# A helical minibinder on the surface of a cupin protein

The binder covered a stretch of strands and loops on a cupin domain-containing protein from Actinomycetes. Segments from near both ends of the target chain met there, presenting a mixture of prolines, aromatic rings and charged side chains. The binder, a 67-residue miniprotein, laid its third helix along this surface, with further contacts from the other two helices.

Target sequence: MSIPPEAAAHDLAPHPEGGWYRRTWTSPVVVDTPRGARPSATAILYLLDGVSARHRVASAEVWLWHSGSPVELTVDDVPVVLDAARPQQVVGAGVWQSARLLGPEPALVSCVVSPGFDFADFEMA

Starting binder sequence: DPLARWKAVKSMSSEELRERLKRAMSKLDRLRENGEADPEERADVKFTIDILSMQIERQELEEARQQ

Every structure and binding outcome here came from computation, not from experiment. Each variant was made from the best design so far, called the parent, and compared with it.

## The middle of helix 3

M54Q put a polar amide in place of a binder methionine that rested against target F117, D118 and F119. My read on M54Q was a large predicted loss in affinity. The variant could not be placed reliably on the target, so its contacts were unknown. Glutamine is close to methionine in length, which suggested that its polarity suited this aromatic patch poorly. M54 was kept.

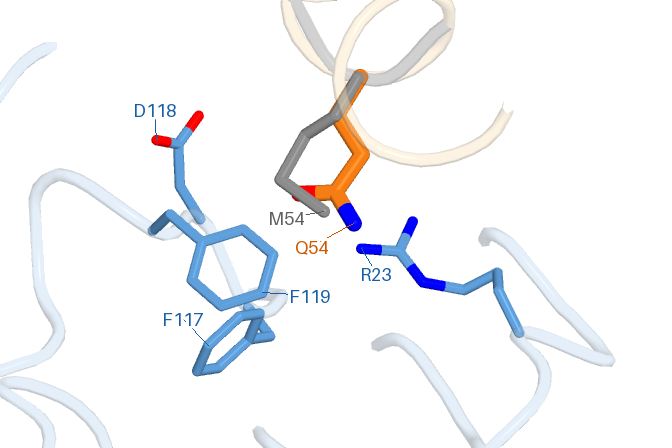
M54Q near target R23, F117, D118 and F119, with the old side chain in gray, the new one in orange and target residues in blue. These views use one predicted model apiece and draw its polar contacts as dashes; the text follows the consensus of the predictions, so the two can differ.

E57N shortened and neutralized a binder glutamate that formed a salt bridge with target R23. On assessment, the binder was predicted to outperform the parent. N57 only grazed target T26 and P39, while R23 now paired with binder D50. Removing a competing carboxylate may have freed the arginine for a better-placed partner. E57N was carried forward.

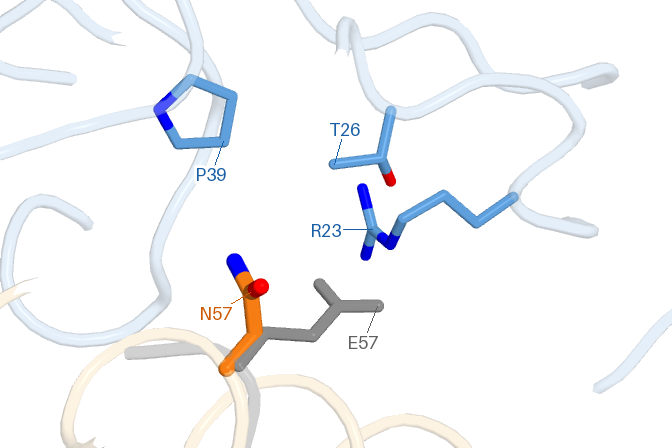
E57N with target R23, T26 and P39.

F47D exchanged a binder ring that lay against target P14, P16, Y21 and F119 for a short acid. Against the target, the F47D form was predicted to perform far worse than the parent. The binder sat in a different pose, and D47 found no lasting partner. A carboxylate is costly to strip of water and probably could not replace a ring among prolines and aromatics. The substitution was dropped.

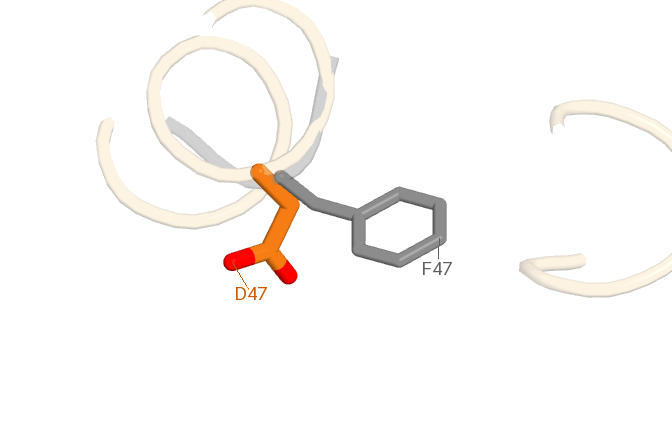
F47D, with the old binder laid onto the new pose and no target residue close enough to be drawn.

K46L replaced a binder lysine that both leaned on target D11 and formed a salt bridge with it. When it came to K46L, modelled binding got better. L46 still lay against D11, and binder R42 took over the salt bridge. The benefit plausibly came from keeping both interactions while adding a residue well suited to a helix. The parent now carried E57N+K46L.

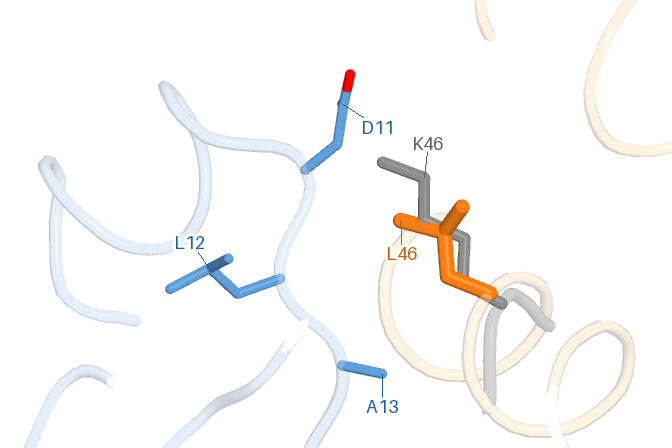
K46L with target D11, L12 and A13.

D50E added a methylene to the binder aspartate that nestled against target Y21 and R23, making a hydrogen bond to the tyrosine and a salt bridge to the arginine. With D50E in place, predicted binding was much weaker than for the parent. E50 still touched both residues and kept the salt bridge, but the hydrogen bond to Y21 was gone. Charge alone was apparently not enough, and the shorter reach of aspartate seemed to let it serve both partners. D50 stayed.

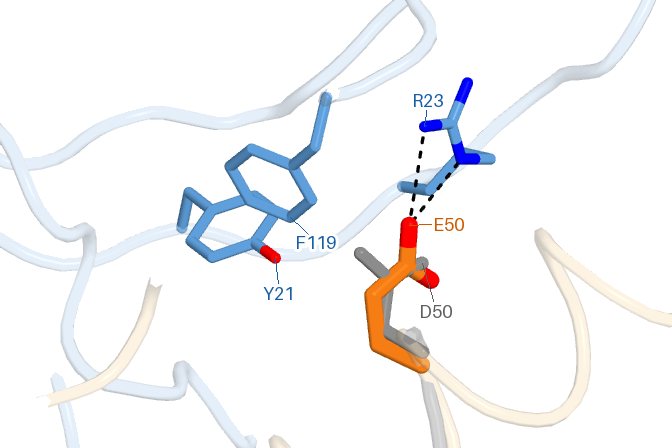
D50E with target Y21, R23 and F119.

## Helix 1 and the C-terminal end of helix 3

L3V shortened a leucine in binder helix 1 that contacted target P16, F122 and M124. For this variant, binding was expected to decrease relative to the parent. V3 made no persistent contact with the target. Valine was probably too short to reach the nonpolar patch, and L3 was retained.

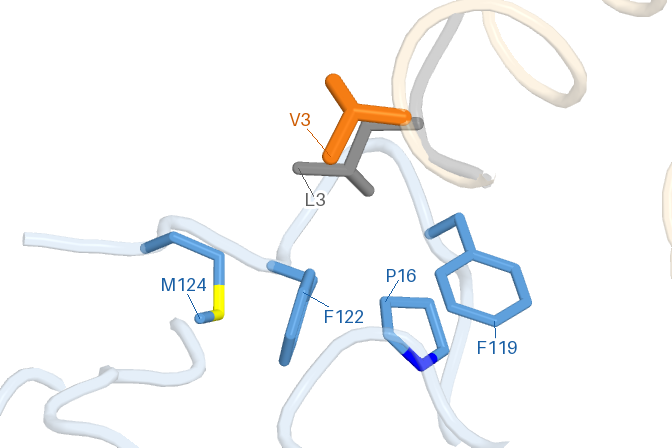
L3V with target P16, F119, F122 and M124.

E62L put a hydrocarbon side chain where a binder glutamate had hydrogen-bonded to the backbone of target A37. I read E62L as a predicted loss in affinity. L62 did not settle against the target, and binder L3 also lost its contact with target M124. Leucine's side chain cannot accept a hydrogen bond, which offered the simplest explanation. The parent was unchanged.

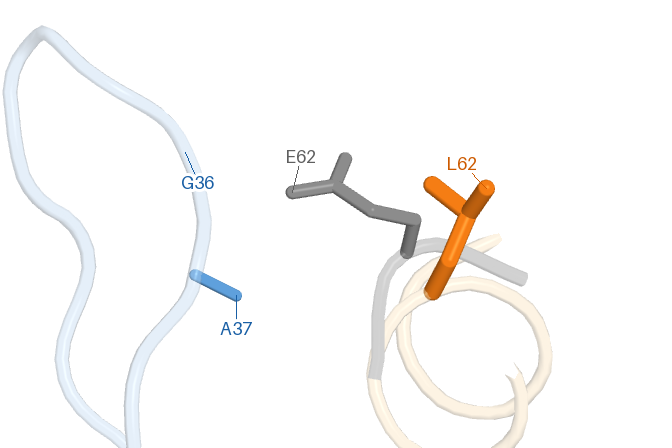
E62L with target G36 and A37.

## Along the length of helix 3

D50W placed a bulky indole at the binder position that bonded to target Y21 and R23. When assessed, this binder was predicted to underperform the parent by a wide margin. No dependable bound arrangement emerged. Tryptophan removed the charge that paired with R23 and was probably too large for a site where even glutamate had fared badly. It was not kept.

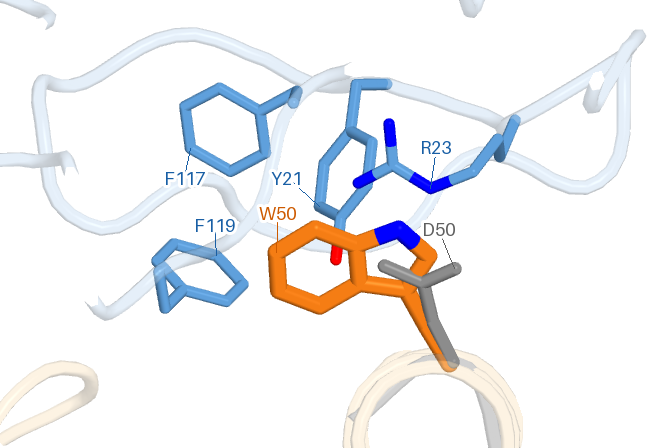
D50W, with the variant laid onto the earlier design's pose, beside target Y21, R23, F117 and F119.

F47S left a small hydroxyl side chain in place of the binder ring, which in this parent contacted target P16, Y21 and F119. Against the target, the F47S form was modelled as performing worse than the parent. S47 only brushed target A13 and P14. Elsewhere, binder R42 gained a hydrogen bond to the backbone of target A8 and binder R58 met target D118, while binder L3 lost target M124. The new contacts may have softened the loss of the ring, since the setback was smaller than with aspartate. F47 remained.

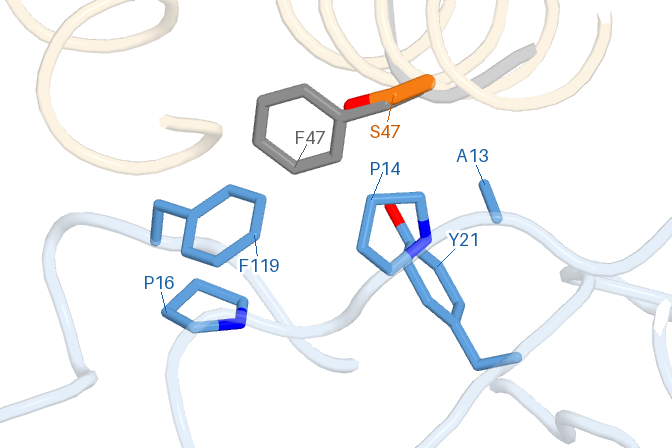
F47S with target A13, P14, P16, Y21 and F119.

L61E introduced a charge at a binder leucine that sat among target V30, A37, R38 and P39. As for L61E, computed binding got worse. E61 held on to V30 alone and formed no salt bridge with R38, and binder L3 again lost target M124. This spot appeared to favor nonpolar packing despite the nearby arginine, and the leucine stayed.

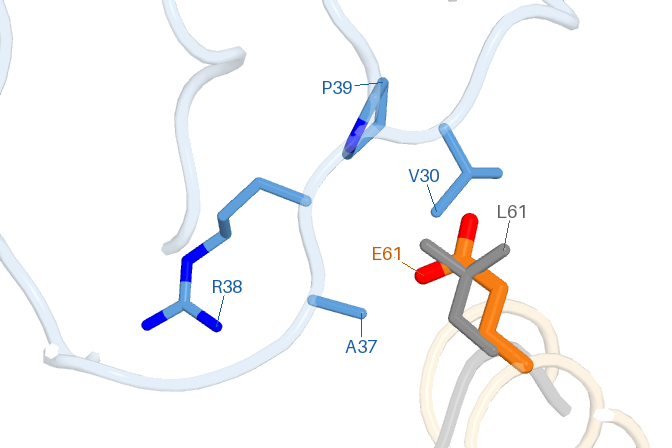
L61E with target V30, A37, R38 and P39.

F47V substituted a small, branched hydrophobic residue for the binder ring against target P16, Y21 and F119. With F47V in place, binding was predicted to be far weaker than for the parent. V47 contacted target A13 and P14 instead. Binder A43 gained target A13, binder L3 traded target M124 for F119, and binder I51 lost F119. Like aspartate and serine, valine failed to reach Y21 and F119, so the size and shape of the ring probably mattered. The contacts did not clearly explain why valine fared worse than serine. The variant was set aside.

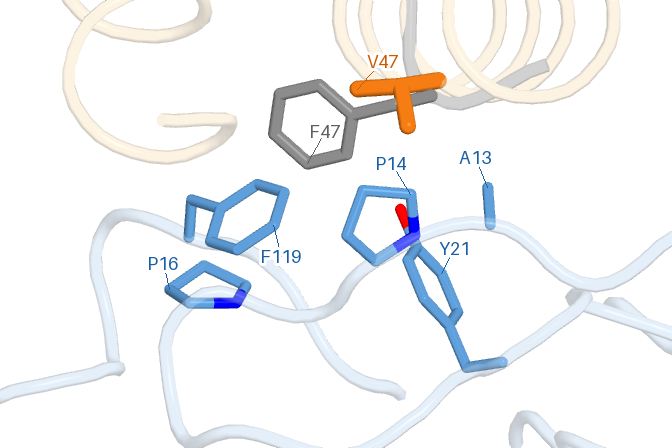
F47V with target A13, P14, P16, Y21 and F119.

D44E lengthened a binder acid that made only glancing contact with target P14. Binding of this variant was expected to stay level with the parent. E44 skimmed P14 just as lightly, and an extra methylene at the rim probably had room in the solvent. The parent kept D44.

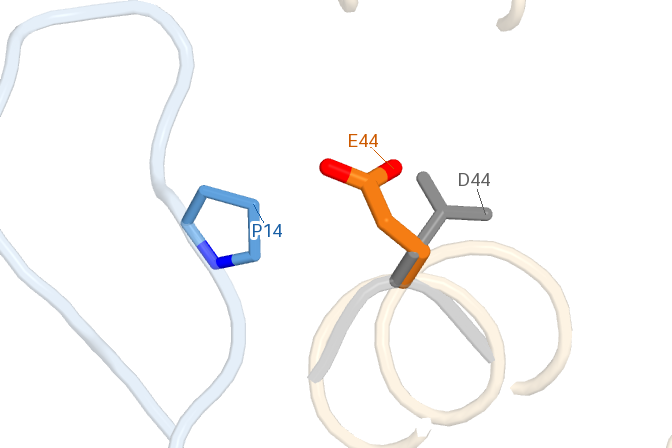
D44E with target P14.

M54F put an aromatic ring in place of the binder methionine lying across target F117, D118 and F119. My read on M54F was a steep drop in predicted affinity. F54 touched target R23 and D118 but neither phenylalanine. Other contacts went too: binder L3 with target M124, binder E40 with target I3, and binder F47 with target P16. The rigid ring seemed to disturb the seating of the binder. Together with M54Q, this suggested a need for a side chain both nonpolar and flexible, and M54 was retained.

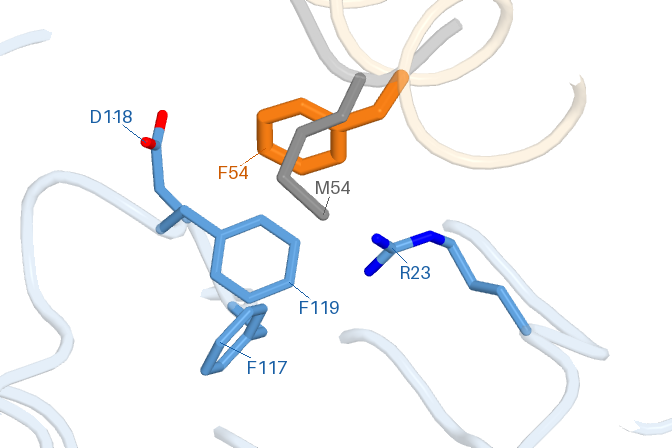
M54F with target R23, F117, D118 and F119.

D50Y swapped the binder carboxylate held by target Y21 and R23 for a phenol. On assessment, the binder fell far short of the parent in predicted binding. Its position on the target was too uncertain to interpret. Tyrosine can form hydrogen bonds, but it is uncharged and carries its hydroxyl much farther out. The glutamate, tryptophan and tyrosine results all fitted a site that favored a short acid, and D50 stayed.

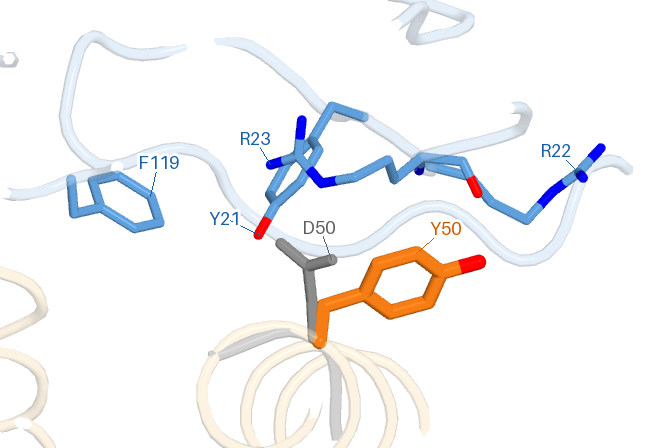
D50Y, with the variant laid onto the earlier design's pose, beside target Y21, R22, R23 and F119.

## The periphery of the interface

P2L replaced a proline at the start of binder helix 1 that touched target P16. When it came to P2L, predicted binding improved. L2 kept P16 and extended along target P14 and H15. The longer nonpolar side chain probably covered more of this proline-rich segment, although a change in backbone freedom could also have contributed. P2L joined E57N+K46L in the parent.

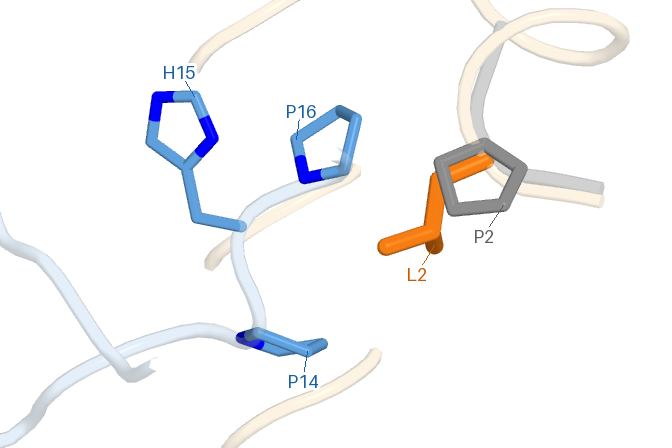
P2L with target P14, H15 and P16.

E15A trimmed a glutamate in binder helix 2 that had no regular partner on the target. With E15A in place, modelled binding was about the same as for the parent. A15 likewise stayed clear of the target, which probably explained the indifference. The substitution was not adopted.

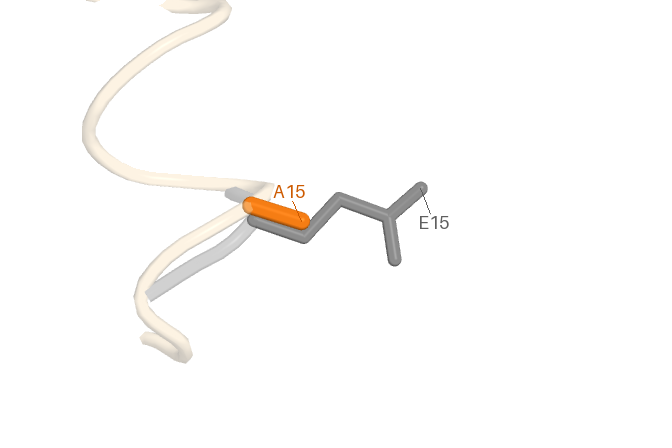
E15A, with no target residue close enough to be drawn.

L46I exchanged the binder leucine beside target D11 for its beta-branched isomer. Binding of the L46I variant was expected to remain level with the parent. I46 touched target A13 as well as D11, and binder L3 picked up target F119. The added contacts brought no evident benefit, suggesting that either aliphatic shape served here. L46 was kept.

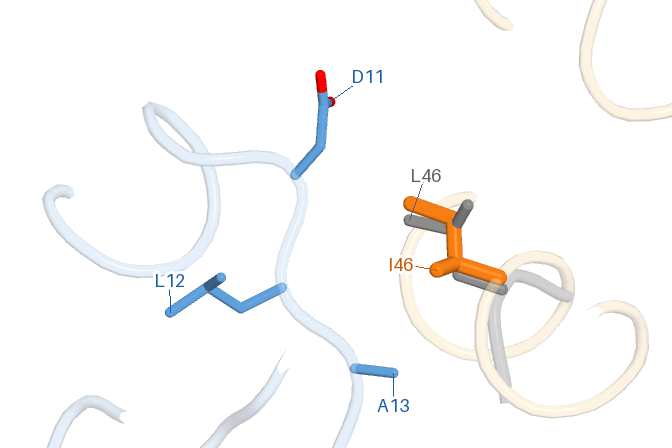
L46I with target D11, L12 and A13.

## The whole interface

The best design was P2L+K46L+E57N. Its predicted binding was far better than that of the starting design, and its interface was modelled with confidence.

Final binder sequence: DLLARWKAVKSMSSEELRERLKRAMSKLDRLRENGEADPEERADVLFTIDILSMQINRQELEEARQQ

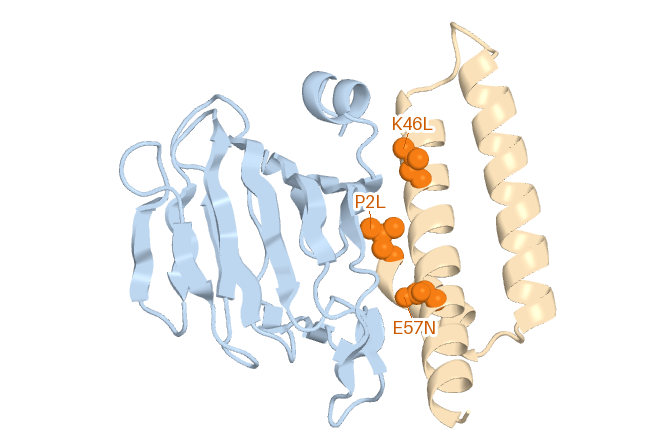
The whole final complex, with the target in pale blue, the binder in pale orange and the side chains of P2L+K46L+E57N as orange spheres.

At the center of the interface, the predictions favored a close fit around target Y21, R23 and F119. Binder position 47 did best with a phenylalanine ring spanning target P16, Y21 and F119. Position 50 did best with aspartate, bonded to both Y21 and R23, and position 54 with a flexible methionine across target F117 to F119. Binder W6 and I51 also contacted F119 but were not varied.

On the flanks, the predictions favored leucines: binder L2 along target P14 to P16, L3 against target P16, F122 and M124, and L61 between target V30 and the A37 to P39 segment. Leucine or isoleucine served at binder position 46, with binder R32 and R42 supplying the charge for target D11. Neutral asparagine was preferred to glutamate at 57, and glutamate to leucine at 62, although the hydrogen bond from E62 was not among the final model's contacts. Binder positions 15 and 44 tolerated the substitution tried at each.

The predictions argued against small side chains at binder position 47, anything longer than aspartate at 50, an amide or a rigid ring at 54, a shorter side chain at 3 and an acid at 61. At the center, they favored matching the length and shape of each side chain to its site, because preserving only charge or hydrophobicity did not preserve modelled binding.